Side-chain replacements in a nanobody against programmed cell death protein 5

The target is programmed cell death protein 5, a protein associated with apoptosis. The site considered here consists of a loop and the helices around it.

Target sequence: MADEELEVLRKQRLAELQAKHGDPGDAAQQEAKQREAEMRNSILAQVLDQSARARLSNLALVKPEKSKTVENYLIQMARYGQLSGKVSEQGLIEILEKVSQQTEKKTTVKFSRRRVMDSDEDDDY

Starting nanobody sequence: QLQLVESGGGLVQAGGSMRLSCAASRNLNLYRVGWHRQAPGKQRELVAKIGVLERDYADSVKGRFTISRDNTKNTVYLQMNSLKVEDTAVYYCAAYDGPLKKSYWGQGTQVTVSS

This is the structural model for those sequences.
Amino acid sequence: MADEELEVLRKQRLAELQAKHGDPGDAAQQEAKQREAEMRNSILAQVLDQSARARLSNLALVKPEKSKTVENYLIQMARYGQLSGKVSEQGLIEILEKVSQQTEKKTTVKFSRRRVMDSDEDDDY
Amino acid sequence: QLQLVESGGGLVQAGGSMRLSCAASRNLNLYRVGWHRQAPGKQRELVAKIGVLERDYADSVKGRFTISRDNTKNTVYLQMNSLKVEDTAVYYCAAYDGPLKKSYWGQGTQVTVSS
Repeated sequence: MADEELEVLRKQRLAELQAKHGDPGDAAQQEAKQREAEMRNSILAQVLDQSARARLSNLALVKPEKSKTVENYLIQMARYGQLSGKVSEQGLIEILEKVSQQTEKKTTVKFSRRRVMDSDEDDDY
Repeated sequence: QLQLVESGGGLVQAGGSMRLSCAASRNLNLYRVGWHRQAPGKQRELVAKIGVLERDYADSVKGRFTISRDNTKNTVYLQMNSLKVEDTAVYYCAAYDGPLKKSYWGQGTQVTVSS
């Protein structure tokens, strides 16, 4: 599928950008972590309009775990080639709804599986 | 939940044109969107898809069909020109959410091309 090839290509581009400025040793690992964080912030700045960025910043103050989940979703949207412009505040609200529903489903499935006392198999999403 | 409704299908003579519309209940710009079709007795096949950087078409419709998006109307279109009898099928609008690995499908609209 073309989506899988695009995902691999985007992963390779991100790794290439990290390697261009890496240094060897333990200092290079810490600098690579910093560059990855800066790259994530750059992607988020490119995919959110001004009002959406403000709302996400406010969410980060009140519910930082939910804010991180939304940030991860936005970065994956870019990787999947799913963004056709900047995400508005209303678009961010829709993403929050989608992500919250998915989290509640995963929690329910884990609870049901543990209650049935299946062994340590846990690899489904 | 994202809901998709196709419209614009019907009967058309070979060589004619028709435009299909896919209206969505939520922002379509948060999804990759495509048109598929299924002729009687055949498997459903991708006809066209539209993403951020790309528009892709099946070889059988290249040069005749055009996919487009109007974000102000939250609608994706399929313009079909130079229609052939073999284009007769039910046409489905589909949206894909990659991070959640979910697909959403409309109920389809019949396109019948007569000679």

All structures here are predicted, and every change in binding is computed from them rather than measured. Each round makes one replacement in the running best, initially the starting nanobody. Numbering is sequential along each chain and follows no antibody scheme.

Round 1. What does p.Leu30Ile do in the binder's first binding loop, CDR1?

Prediction: It ranks worse. Leucine rests against target Met77 and Ile95, with a backbone hydrogen bond to Gln82. Isoleucine yields no reliable pose, so its earlier branching may fit this arrangement poorly.

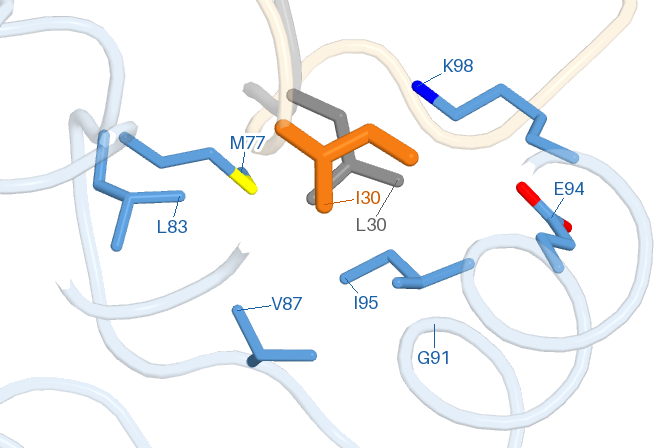
The p.Leu30Ile replacement, old side chain gray and new orange, with target residues including Met77 and Ile95 in blue. Only one of the repeated predictions is pictured each time, with dashes for its possible hydrogen bonds; the description keeps to bonds found in a majority of the models.

Round 2. How does p.Pro99Leu fare in CDR3?

Prediction: It ranks better and becomes the running best. Proline touches target Tyr73, Gln76, Met77 and Tyr80. Leucine keeps Tyr73 and Met77 and reaches Ile95 and Lys98, plausibly covering this largely nonpolar patch more fully.

The pose also shifts. Binder Leu28 and Asn29 gain contacts along target Ser84 to Lys86, while binder Arg26 loses its salt bridge to target Glu97, and binder Asn27 its backbone bond to target Glu94. Binder Leu30 leaves target Met77.

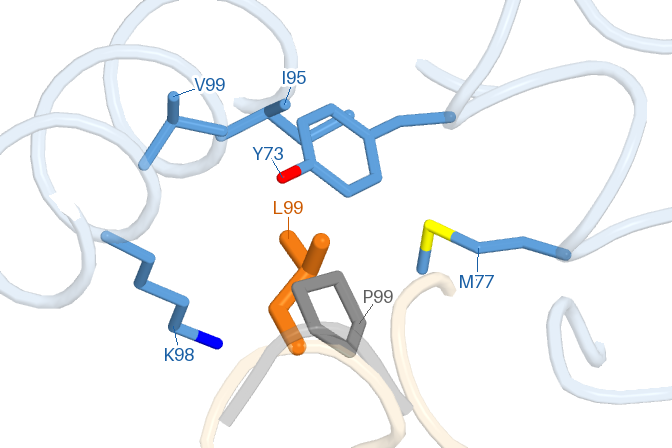
The p.Pro99Leu replacement by target Tyr73, Met77 and Ile95, with the old binder laid onto the new pose.

Round 3. What follows from p.Asn29Gly in CDR1?

Prediction: The variant ranks far worse and cannot be placed confidently. Asparagine lies against target Gly85 and Lys86, bonds to the Lys86 backbone, and pairs its own backbone with Ser84 and Gly85. Glycine removes the side chain and may loosen that pairing.

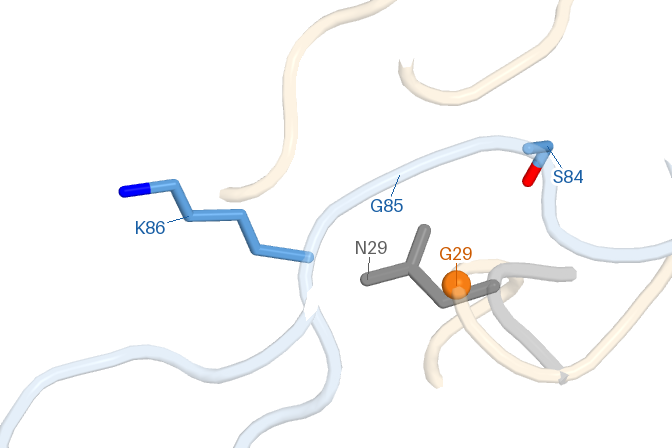
The p.Asn29Gly replacement beside target Ser84, Gly85 and Lys86.

Round 4. Does a larger side chain, p.Leu99Trp, matter in CDR3?

Prediction: It ranks about the same, so leucine stays. Tryptophan keeps target Tyr73, Met77 and Lys98 and trades Ile95 for Val99, while binder Leu100 loses target Lys98. The patch seems to accept extra bulk without rewarding it.

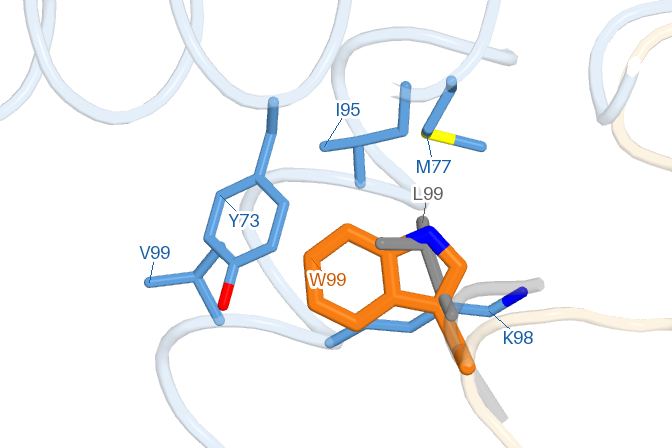
The p.Leu99Trp replacement among target Tyr73, Met77, Lys98 and Val99.

Round 5. What happens with p.Tyr31Arg in CDR1?

Prediction: It ranks far worse, with no dependable pose. Tyrosine bonds to target Gln82 and Ser84 through its backbone, which arginine also has, so these contacts do not explain the drop.

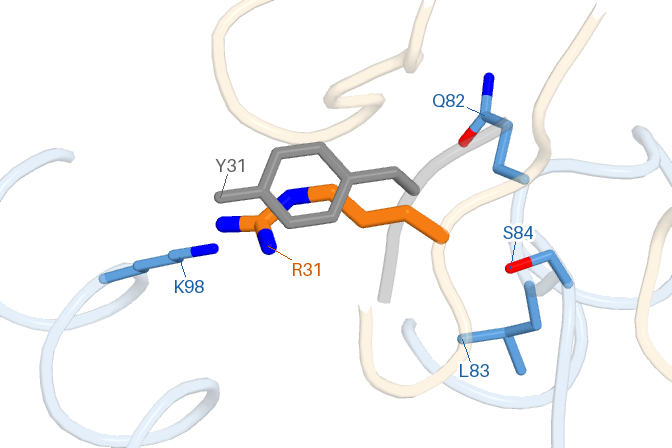
The p.Tyr31Arg variant laid onto the earlier pose, near target Gln82 and Ser84.

Round 6. How does CDR3 respond to p.Gly98Glu?

Prediction: The design ranks far worse. Glycine only grazes target Gln82, and glutamate leaves the pose uncertain. There may be no room for a charged side chain, or the binder loop may need glycine's backbone freedom.

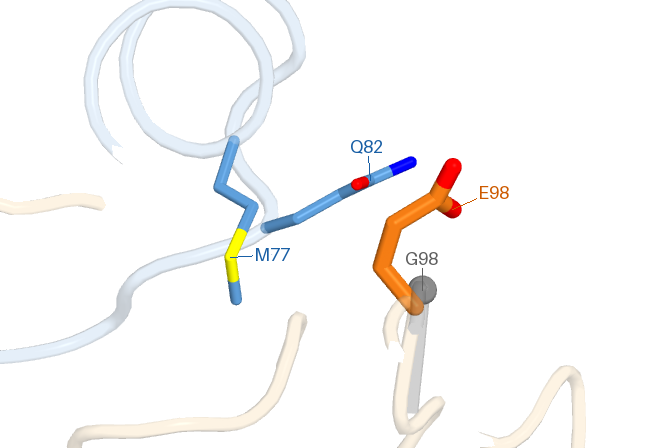
The p.Gly98Glu variant on the earlier pose, with target Met77 and Gln82.

Round 7. Where does p.Val52His, in CDR2, rank?

Prediction: It ranks far worse. Valine nestles among target Val47, Leu83, Gly85 and Lys86 and pairs backbones with Leu83. Histidine gives no trustworthy pose, probably being too large and polar for this niche.

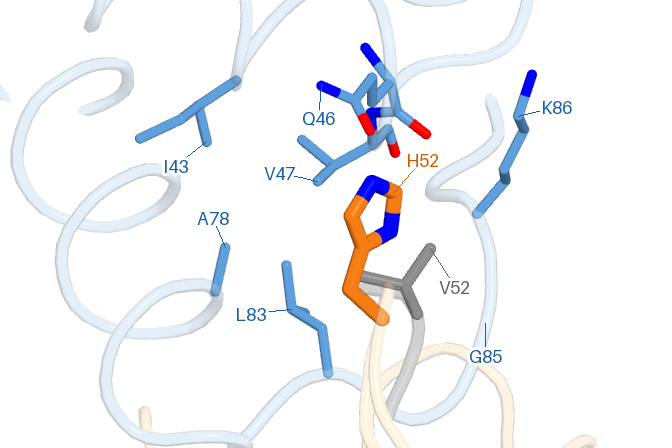
The p.Val52His variant on the earlier pose, by target Val47, Leu83 and Lys86.

Round 8. What about p.Tyr31Lys in CDR1?

Prediction: This ranks far worse. Tyrosine's backbone bonds to target Gln82 and Ser84 give way to an uncertain pose, as with arginine. Perhaps the ring supports the binder loop, or positive charge is unwelcome here.

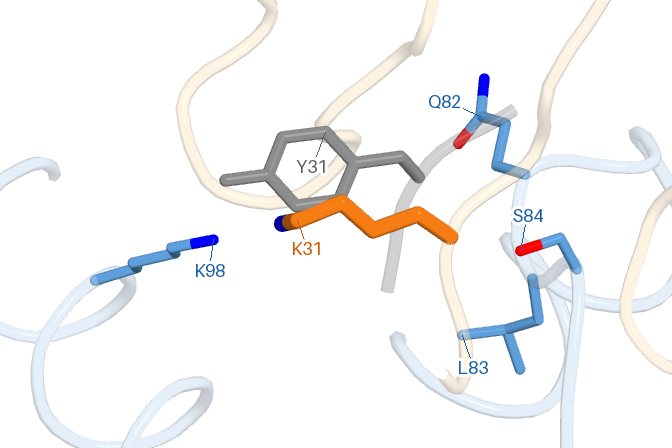
The p.Tyr31Lys variant on the earlier pose, near target Gln82, Ser84 and Lys98.

Round 9. What does an aromatic ring, p.Leu30Phe, do in CDR1?

Prediction: The variant ranks far worse, without a reliable placement. Leucine now sits against target Val87, Gly91, Glu94 and Ile95, a hollow that may be too small for the ring.

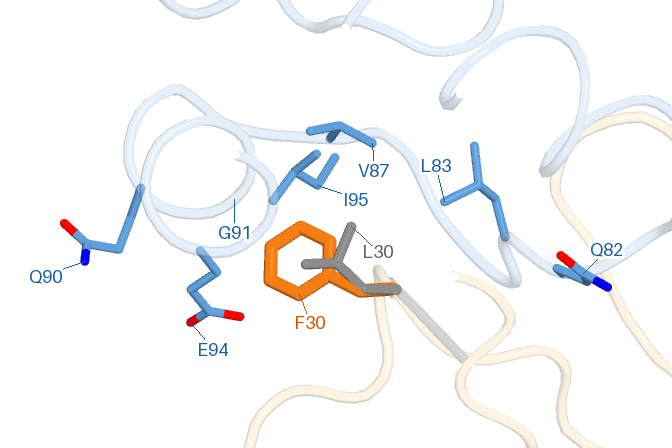
The p.Leu30Phe variant on the earlier pose, facing target Val87, Gly91 and Ile95.

Round 10. How does p.Leu53Ser fare in CDR2?

Prediction: It ranks far worse. Leucine covers target Gln46 and Ala78. Small, polar serine presumably cannot supply that packing, and no convincing pose emerges.

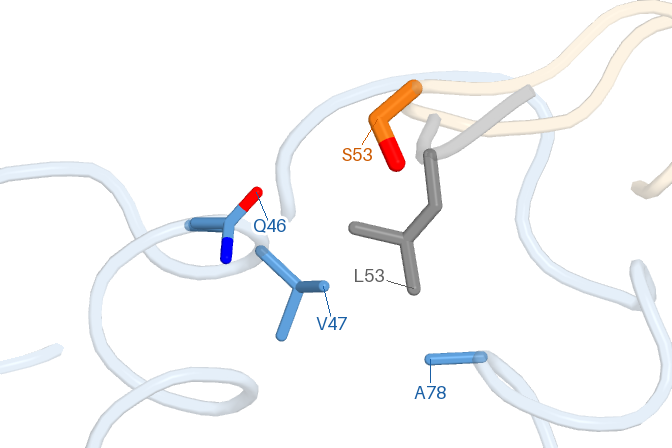
The p.Leu53Ser variant on the earlier pose, beside target Gln46 and Ala78.

Round 11. What does p.Leu30Ile do with binder Leu99 present?

Prediction: It ranks better and is carried forward. Both side chains touch target Val87, Gly91, Glu94 and Ile95, and binder Ser103 gains a contact with target Tyr125. The same replacement ranks worse in round 1, which suggests that isoleucine's shape suits the shifted pose specifically.

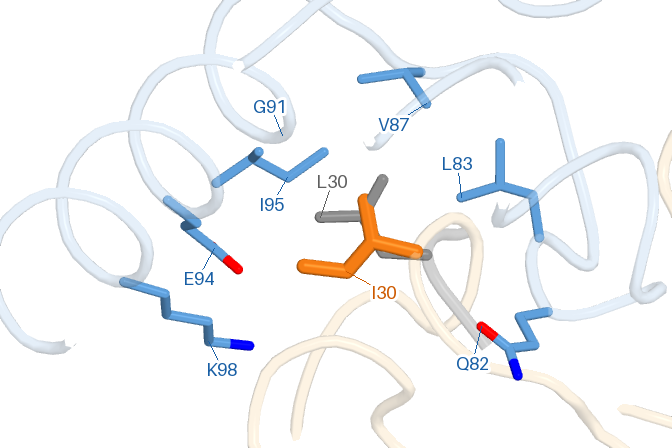
The p.Leu30Ile replacement against target Val87, Gly91, Glu94 and Ile95.

Round 12. How does p.Asn29Gly fare next to binder Ile30?

Prediction: It ranks worse. Glycine retains the backbone bond to target Ser84 but loses Gly85 and Lys86. Binder Val52, Leu53 and Arg69 also lose contacts with target Val47, Ala78 and Ser84 respectively, so this side chain may steady the wider interface.

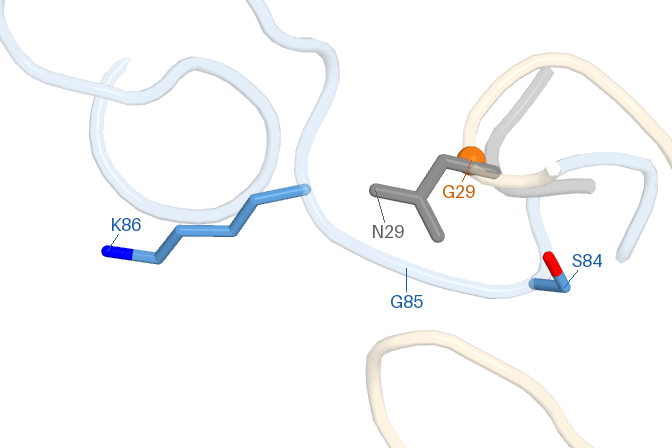
The p.Asn29Gly replacement alongside target Ser84 to Lys86.

Round 13. And p.Asn29Ser at the same position?

Prediction: The ranking is about the same, and asparagine stays. Serine keeps the bonds to target Ser84 and Lys86 and the packing on Gly85, although several other contacts lapse. A small polar side chain appears sufficient.

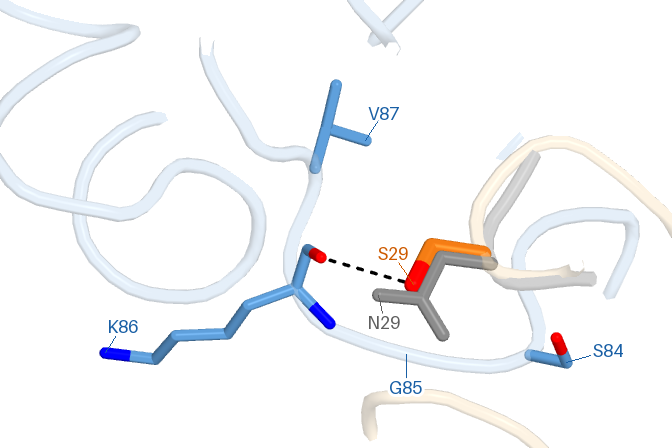
The p.Asn29Ser replacement alongside target Ser84 to Val87.

Round 14. What comes of p.Gly51Ser in CDR2?

Prediction: It ranks about level and is not kept. Glycine brushes target Leu83 and Ser84, whereas serine rests on Gly81. Binder Val52 loses its packing on target Leu83, possibly offsetting the new contact.

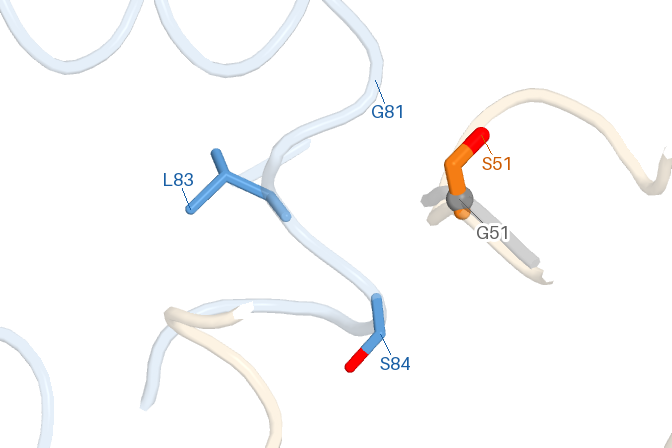
The p.Gly51Ser replacement near target Gly81, Leu83 and Ser84.

Round 15. Where does p.Ile30Tyr, in CDR1, rank?

Prediction: It ranks far worse, with its pose unresolved. Isoleucine fits against target Val87, Gly91, Glu94 and Ile95. Tyrosine, like phenylalanine, probably overfills that space.

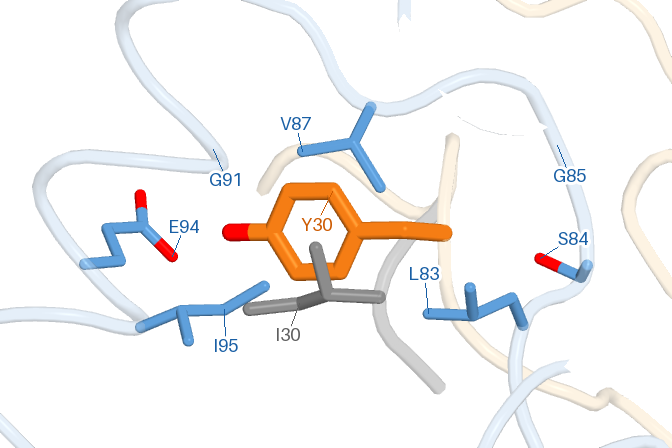
The p.Ile30Tyr variant on the earlier pose, facing target Val87, Gly91 and Ile95.

Round 16. Does p.Leu100Thr make a difference in CDR3?

Prediction: It ranks about the same, and leucine remains. The smaller, more polar threonine still leans on target Lys98, though binder Ser103 loses target Tyr125.

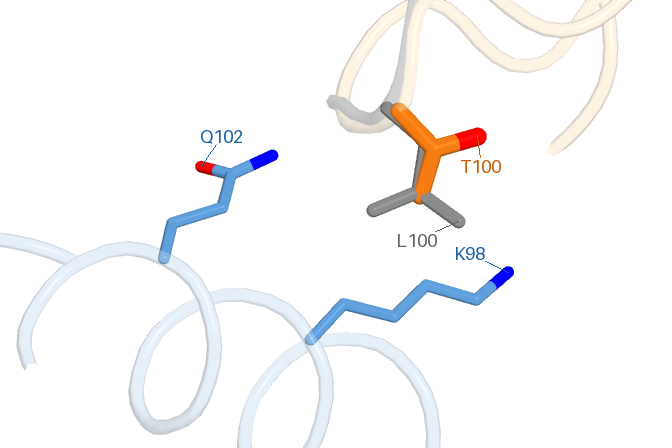
The p.Leu100Thr replacement by target Lys98 and Gln102.

Round 17. What about p.Leu100Val?

Prediction: The rank hardly moves, and the running best stands. Valine also touches target Lys98, while binder Tyr96 and Ser103 lose target Tyr125. Packing on this lysine seems to demand no exact shape.

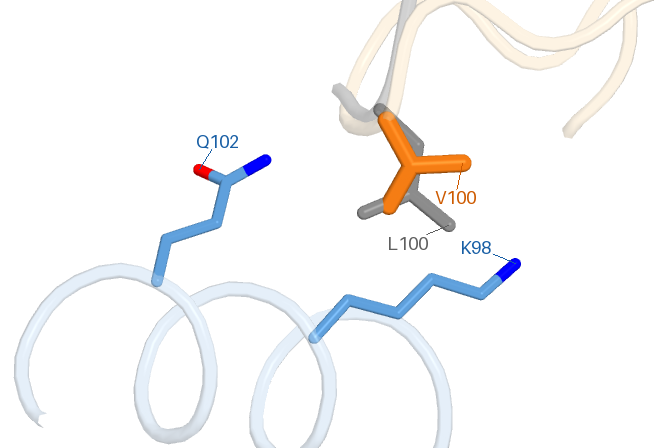
The p.Leu100Val replacement by target Lys98 and Gln102.

Round 18. What does p.Arg32Thr do in CDR1?

Prediction: It ranks worse. Arginine bonds to the backbone of target Tyr80 and lies against Gly81, Gln82 and Tyr125. Threonine preserves only the backbone pairing with Gln82, and binder Ser103 loses target Tyr125.

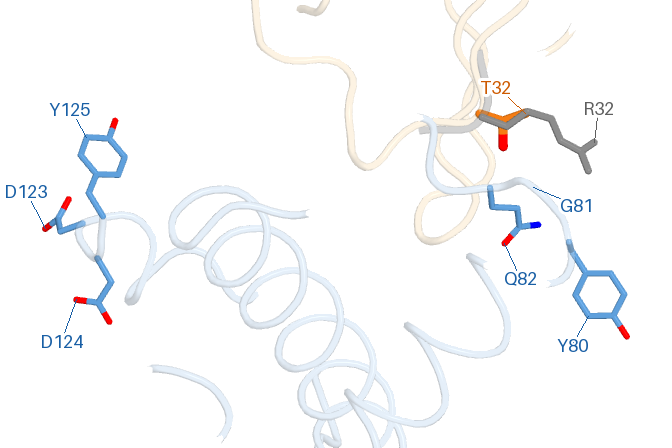
The p.Arg32Thr replacement near target Tyr80, Gln82 and Tyr125.

Round 19. And p.Arg32Gly at the same position?

Prediction: It ranks better and becomes the running best. Glycine sheds the same contacts as threonine and keeps the same pairing with target Gln82, so contacts do not explain the opposite outcomes. Glycine may let the backbones settle together where branched threonine hinders them.

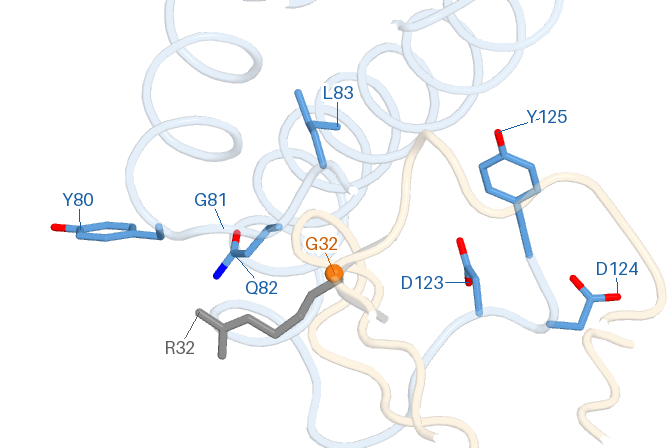
The p.Arg32Gly replacement near target Tyr80, Gly81, Gln82 and Tyr125.

The overall best carries p.Pro99Leu, p.Leu30Ile and p.Arg32Gly. It ranks far better than the start, and its interface is predicted with confidence.

Final sequence: QLQLVESGGGLVQAGGSMRLSCAASRNLNIYGVGWHRQAPGKQRELVAKIGVLERDYADSVKGRFTISRDNTKNTVYLQMNSLKVEDTAVYYCAAYDGLLKKSYWGQGTQVTVSS

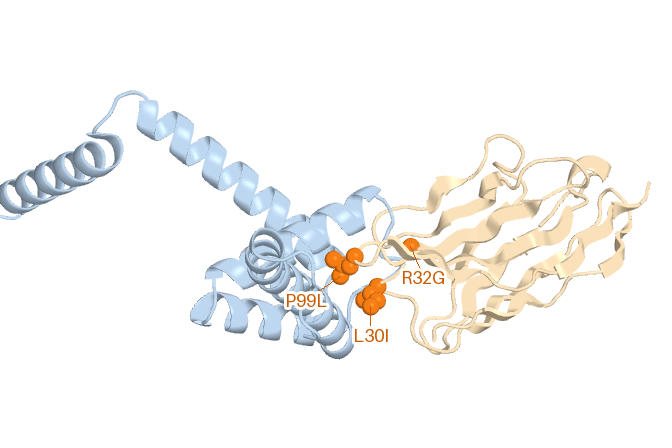
The final complex, target pale blue and binder pale orange, with side chains that differ from the start as orange spheres.

The predictions favor a binder that pairs its backbone with the target loop from Gln82 to Gly85, using binder positions 29, 31, 32 and 52. Among the residues tried, they prefer asparagine or serine at 29, tyrosine at 31, glycine at 32 and valine at 52. Binder Arg69 adds hydrogen bonds to target Ser84, and binder Arg26 and Asp97 form salt bridges with target Glu94 and Lys98, though no round tests these three directly.

Around that loop, the predictions favor nonpolar side chains of fitting size. Binder position 99 takes leucine or tryptophan against target Tyr73 and Met77, and binder Leu53 covers target Gln46 and Ala78. With binder Leu99 in place, isoleucine at 30 is preferred against target Val87 and Ile95. Binder positions 51 and 100 tolerate the modest changes tried.

For predicted binding, the choices to avoid in the binder are glycine at 29, aromatic rings at 30, arginine or lysine at 31, threonine at 32, histidine at 52, serine at 53 and glutamate at 98.